Mutating a nanobody against the ribonuclease P protein component

The target is the ribonuclease P protein component from Verrucomicrobiae: MNRRADFARVKSTGRAKAGRFLILSTLEDPSLGGIHTGFITTRRIGKAHDRNLVRRRFRSLVQLHGPKFADPKRFLVTIARPGAAAATFAELEADWLKQARRLGLIDRNAPPP

The starting nanobody, numbered sequentially rather than by an antibody scheme, is: EVQLVESGGGLVQAGGSLRLSCAASGSIDGLLIMGWYRQAPGKQRVVVASIFIDGNIMYSNSVKGRFTISRDNAKNTVYLQMNSLKPEDTAVYYCWLRLLGGGSYWGQGTQVTVSS

Here is the predicted structure of the unmutated complex.
Amino acid sequence: MNRRADFARVKSTGRAKAGRFLILSTLEDPSLGGIHTGFITTRRIGKAHDRNLVRRRFRSLVQLHGPKFADPKRFLVTIARPGAAAATFAELEADWLKQARRLGLIDRNAPPP
Amino acid sequence: EVQLVESGGGLVQAGGSLRLSCAASGSIDGLLIMGWYRQAPGKQRVVVASIFIDGNIMYSNSVKGRFTISRDNAKNTVYLQMNSLKPEDTAVYYCWLRLLGGGSYWGQGTQVTVSS
Repeated sequence: MNRRADFARVKSTGRAKAGRFLILSTLEDPSLGGIHTGFITTRRIGKAHDRNLVRRRFRSLVQLHGPKFADPKRFLVTIARPGAAAATFAELEADWLKQARRLGLIDRNAPPP
Repeated sequence: EVQLVESGGGLVQAGGSLRLSCAASGSIDGLLIMGWYRQAPGKQRVVVASIFIDGNIMYSNSVKGRFTISRDNAKNTVYLQMNSLKPEDTAVYYCWLRLLGGGSYWGQGTQVTVSS
């Protein structure tokens, strides 16, 4: 009997940080070729147009800032919170970057090597 | 906790098809992703396909166009339809899922063997 579930849980526990407009969730996985992204909006975010706009903005944030990741072999999920559709792009970006730093994905403020 | 039960593996000739199933049970609050990994003999476990809770799907390049992942939301069950199977698809296939809270869970694996 293979205990893969126990092994994977110990090795692959993901992390999440919630901000004002979004939740950023990540899980390292060396079997991936790079960042595998997801963008989650529920009906509480708004109508289909609002949800599509929010997803497009989240995708843009990953495209803009994902190249800064020290370890890109991971799942990265951005989940909208209420108010995301009414936020400006700059507000979403500030929130996204804050959560990315809290997760250790972007080390702009890390000590020099 | 979450338990994953795979089924549908077996022996098939090259060019054939198989359909894998994985049923998730237990404390499944905040399901984000379900999917499949595989591990060939002597190799590392690698991603095959994943489906996010809102329908976004990703495939590895080696299976794109041949494999189809789908989900039955009512049953928390994910399927992998594998067509045009090749000997290099021979592996143990593992069901996998991830919850919003960060938990990740694996099935025990099901063997797929593709003979030439």

Every structure and binding outcome here is a prediction, with no experimental measurement behind it.

In the nanobody's CDR3, G102 makes a backbone-to-backbone hydrogen bond with target G14, and Y105 grazes target R9. Do G102Y and Y105Q raise binding? They don't; predicted binding falls sharply, and the starting design remains the parent. The mutant has no reliable pose, but tyrosine may be too bulky where the two backbones meet.

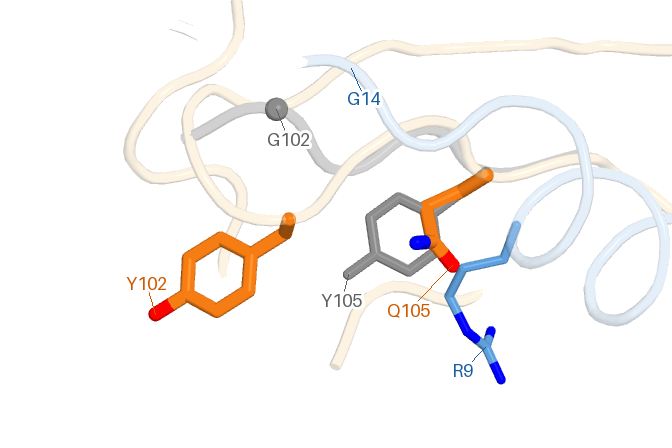
G102Y and Y105Q on the parent's pose near target R9 and G14, with old side chains gray, new ones orange and target residues blue. Throughout, dashed lines are the polar contacts of just the one model drawn; the text goes by what most predictions agree on, which may be fewer bonds.

Would G102H, again with Y105Q and at the same two contacts, outcompete the parent? No, it is predicted to lose badly, and its placement is uncertain. Histidine may also crowd the backbone, although the shared Y105Q could explain both losses.

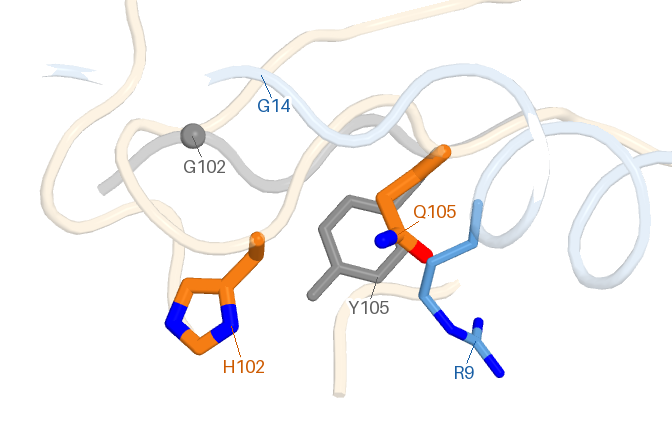
G102H and Y105Q on the parent's pose near target R9 and G14.

L32 in CDR1 rests against target I79, and I53 in CDR2 against target I40. Does a mutant with L32I and I53V gain or lose affinity? It loses a great deal of predicted affinity, and no clear pose emerges. Both mutations stay hydrophobic, so shape and reach may matter at one or both sites.

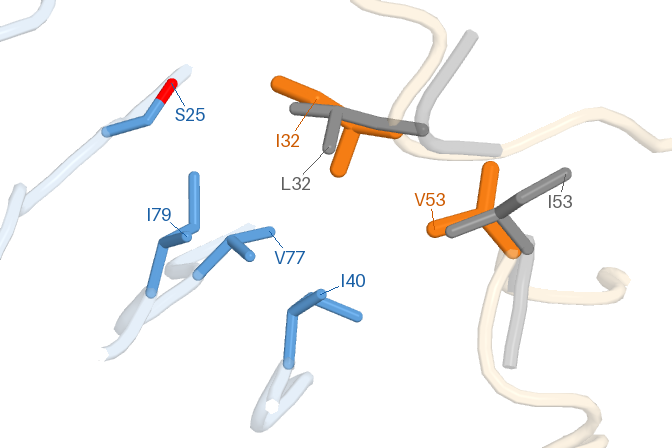
L32I and I53V on the parent's pose near target S25, I40, V77 and I79.

In CDR2, F52 lies across target T37, G38 and V77, while D54 brushes target F39, I40 and R55. Do F52S and D54E improve binding? They don't; they lower predicted binding and leave the pose unresolved. Serine probably cannot cover the strand surface as a ring does, though the longer glutamate may share the blame.

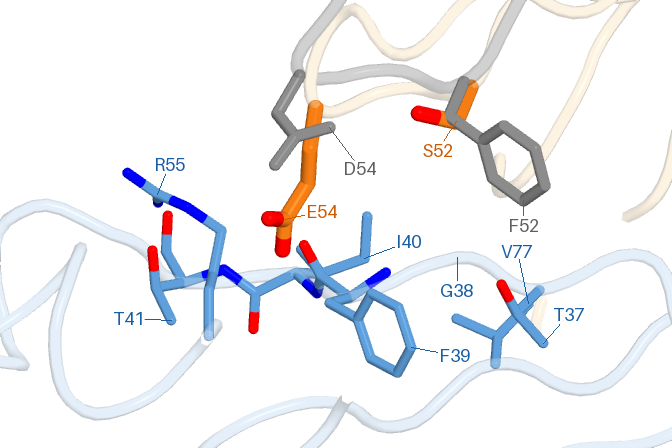
F52S and D54E on the parent's pose near target T37 to T41, R55 and V77.

M58 in CDR2 leans on target H36. R98 in CDR3 hydrogen-bonds to the target's S25 and T26 backbone and touches its L27. Would M58F with R98L beat the parent? No, this mutant is expected to lose by a wide margin. It has no dependable pose, and either the missing arginine hydrogen bonds or a rigid ring at 58 could be responsible.

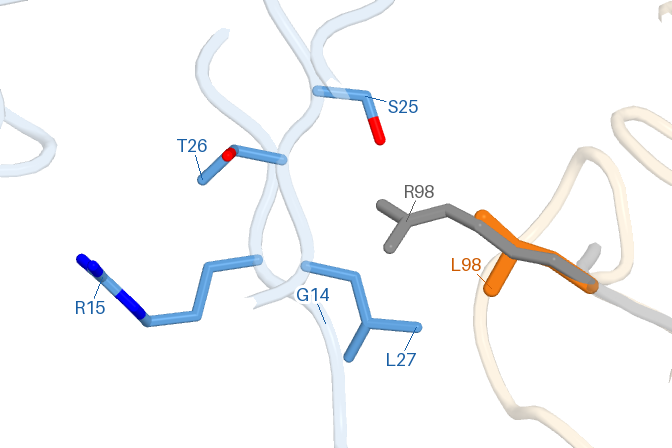
R98L on the parent's pose near target S25, T26 and L27.

Pairing M58F with G102Y alters the residues facing target H36 and G14. Is affinity gained or lost? Predicted affinity drops steeply, with no convincing placement. Both mutations have appeared only in losing pairs, so their effects cannot be separated.

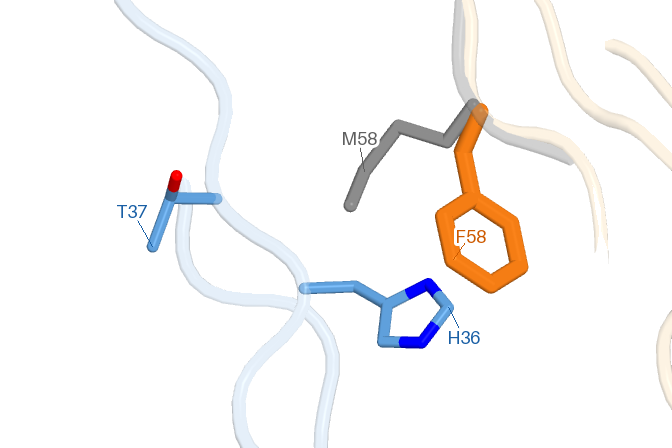
M58F on the parent's pose near target H36 and T37.

N56 in CDR2 hydrogen-bonds to the backbone of target T37. Does N56I alone raise binding? It doesn't; computed binding is far weaker, and the pose is uncertain. Isoleucine's side chain cannot hydrogen-bond, so it probably leaves a polar group on the target strand without a partner.

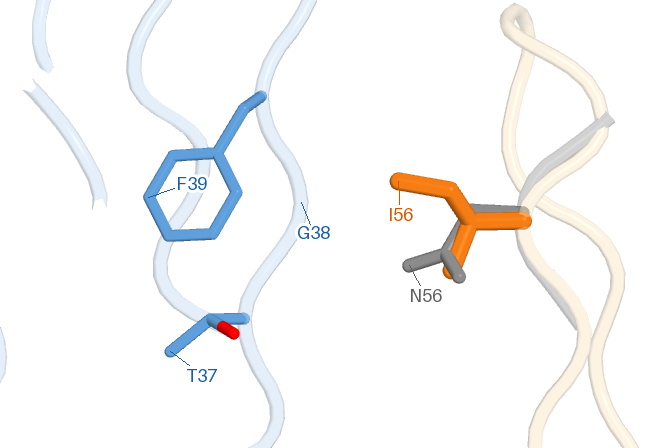
N56I on the parent's pose near target T37, G38 and F39.

Back in CDR3, R98 engages target S25, T26 and L27, while G103 has no consistent contact. Would R98F with G103R outcompete the parent? Yes, by a large predicted margin, and this mutant becomes the parent.

F98 lies against target T26 and L27, and R103 finds no steady partner. Elsewhere, nanobody L32 picks up target V77, W96 reaches target L27, and D54 hydrogen-bonds to the backbone of target F39. A flat ring may suit this strand better than a charged side chain that is costly to bury. Leucine here lost alongside M58F, however, so not every hydrophobe need work, and G103R may contribute too.

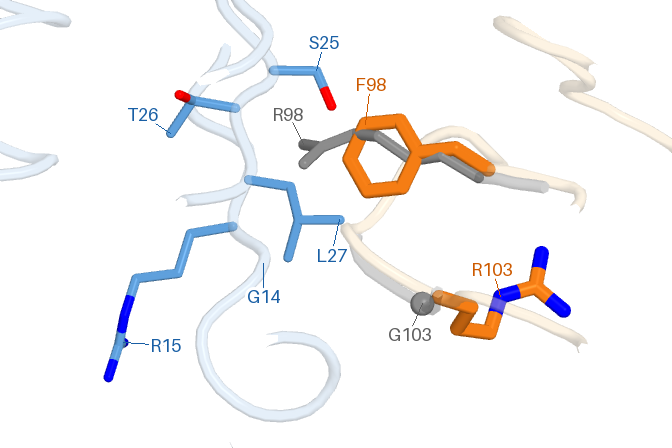
R98F and G103R with target G14, R15, S25, T26 and L27.

Nanobody L32 now sits on target V77 and I79, and S104 in CDR3 skims target K11 and L27. Does a mutant with L32I and S104A gain or lose affinity? It loses predicted affinity, so the parent stays. I32 touches target I40 and V77 but leaves I79, A104 meets target S12, and nanobody L100 adds contacts with target I23 and I79. The contacts alone don't explain the loss, though both mutants containing L32I fare poorly, hinting that leucine's shape fits better.

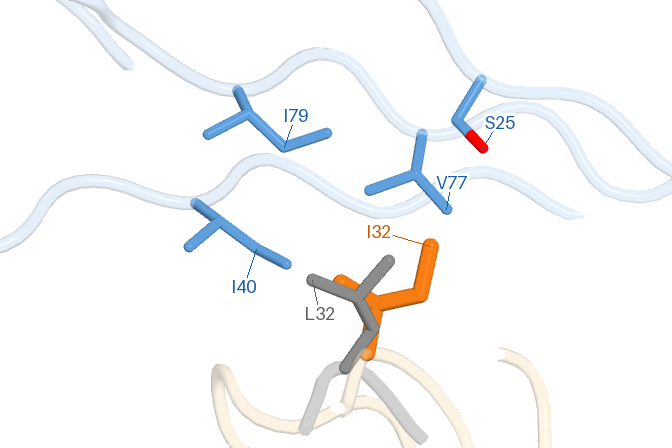
L32I with target S25, I40, V77 and I79.

Nanobody I53 presses on target I40, and S104 still only skims target K11 and L27. Do I53T and S104T raise binding? They do in the prediction, and both are carried forward. T53 keeps just a light touch on I40, while T104 nestles against target S12 and hydrogen-bonds to its side chain and backbone. Threonine's methyl group may help orient its hydroxyl for those bonds, although neither mutation is tested alone.

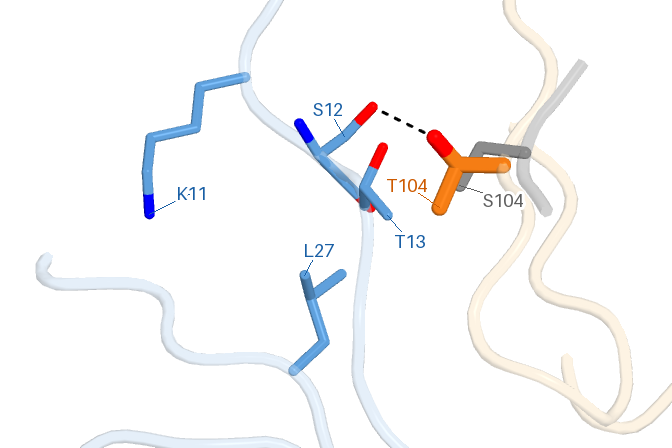
S104T with target K11, S12, T13 and L27.

Nanobody N56 holds the backbone of target T37, and G101 in CDR3 grazes target G14, A16 and S25. Would N56I with G101S outcompete the new parent? No, it is predicted to lose heavily and has no trustworthy pose. N56I was damaging by itself, so this says little about serine at 101.

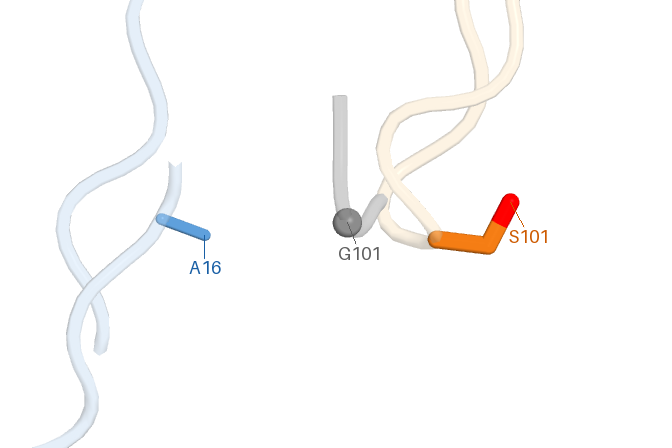
G101S on the parent's pose near target A16.

G101Y alone puts a large ring on that same lightly engaged glycine. Is affinity gained or lost? Predicted affinity rises, and this mutant becomes the parent. Y101 settles against target A16, whose small side chain plausibly leaves room for a ring to cover surface that glycine cannot reach.

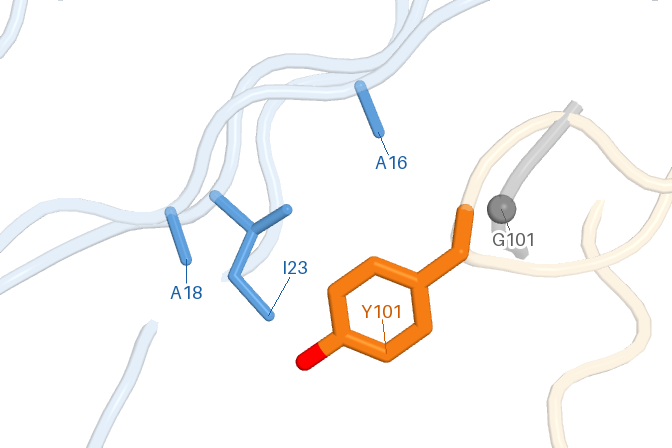
G101Y with target A16, A18 and I23.

I28 in CDR1 makes no lasting contact, while M58 rests on target H36. Do I28L and M58E strengthen binding? They don't; modelled binding weakens, and neither is kept. L28 stays out of contact, E58 still touches H36, and the backbone of nanobody G102 gains a hydrogen bond to target S12. These contacts offer no clear cause, though partly burying a charge at 58 could be costly.

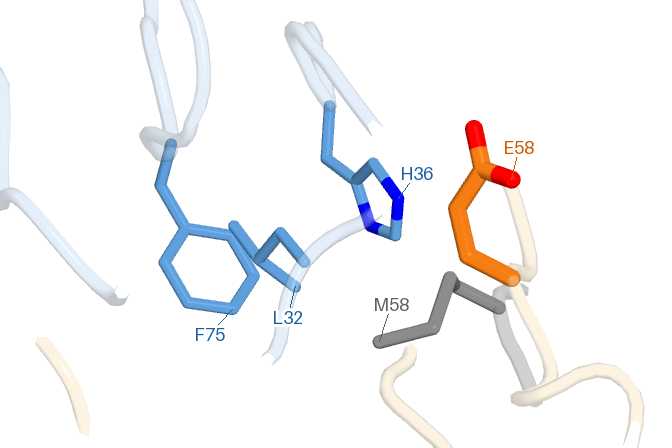
M58E with target L32, H36 and F75.

Nanobody L32 covers target V77 and I79, and S50 in CDR2 just reaches target F75. Would L32N with S50R win against the parent? No, it is expected to fall far behind, with no well-defined pose. An amide and a bulky charged group are both probably poor matches for these hydrophobic residues.

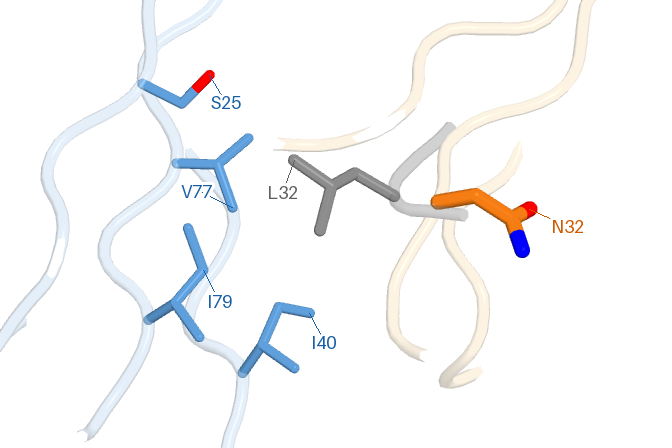
L32N on the parent's pose near target S25, I40, V77 and I79.

The improved parent still uses N56 to bond with the backbone of target T37. Does N56I gain or lose affinity in this background? It loses much of its predicted affinity and cannot be placed reliably. The gains elsewhere apparently do not make this hydrogen bond dispensable.

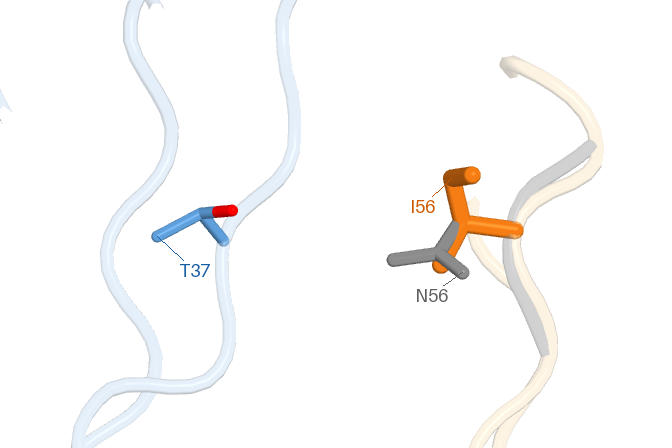
N56I on the parent's pose near target T37.

Nanobody G102 now makes only glancing contact with target G14, R15 and S25. Does G102P raise binding? It doesn't; predicted binding falls sharply, and the pose is unresolved. Proline restricts the backbone and removes its amide hydrogen. Together with the tyrosine and histidine mutants, this suggests the loop needs glycine's small size or flexibility here.

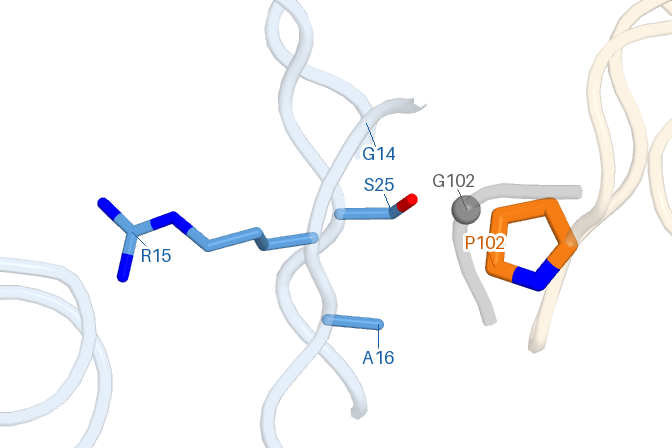
G102P on the parent's pose near target G14, R15, A16 and S25.

N56I with M58E changes the nanobody's partners for target T37 and H36. Would this mutant outcompete the parent? No, it is predicted to be far weaker. The pose shifts, leaving I56 grazing target R59 and E58 without a stable contact. Nanobody V47 comes off target S31, and F52 comes off target H36 and V77, suggesting that the original pair helps hold CDR2 in place.

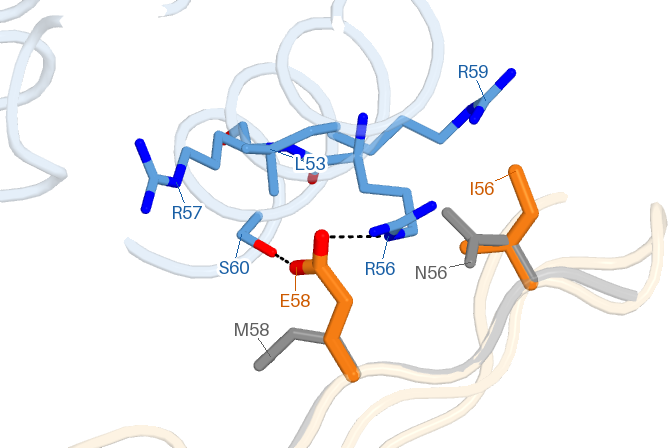
N56I and M58E, with the parent laid onto the new pose, near target L53, R56, R57, R59 and S60.

The best design overall is the G101Y mutant, which also carries I53T, R98F, G103R and S104T. It has a confidently modelled interface and is predicted to bind far better than the starting nanobody.

Its sequence is: EVQLVESGGGLVQAGGSLRLSCAASGSIDGLLIMGWYRQAPGKQRVVVASIFTDGNIMYSNSVKGRFTISRDNAKNTVYLQMNSLKPEDTAVYYCWLFLLYGRTYWGQGTQVTVSS

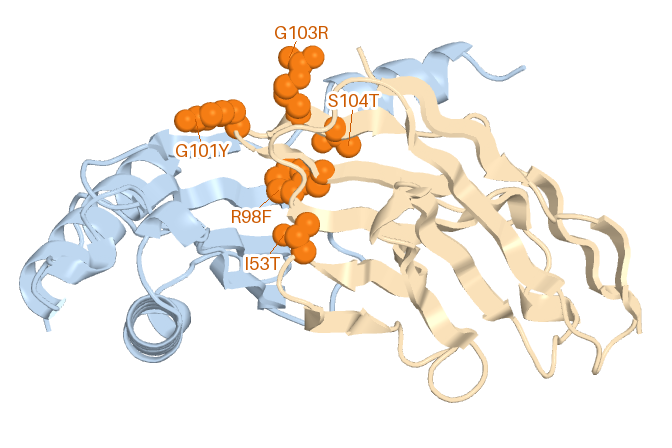
The final complex, with the target pale blue, the nanobody pale orange and side chains that differ from the start as orange spheres.

Against this target, the predictions favor hydrophobic and aromatic side chains spread over the strands. Nanobody L32 covers target V77 and I79, I33 and W96 meet target F75, and F52 spans target H36 to G38, F75 and V77. In CDR3, they favor phenylalanine at 98 against target S25 to L27, which arrived together with R103, and tyrosine at 101 against target A16.

Around that core, they favor polar partners: above all N56 for the backbone of target T37, along with D54 for the backbone of target F39 and threonine at 104, introduced with T53, near target S12. The framework joins in, with Y37 hydrogen-bonding to target D29 and R45 forming a salt bridge with target D6.

The predictions argue most clearly against isoleucine at nanobody position 56 and proline at 102, where glycine is best kept. Less certainly, because the evidence comes from paired mutations, they discourage replacing the nanobody's L32 or M58, shrinking F52, or pushing charge into the hydrophobic center.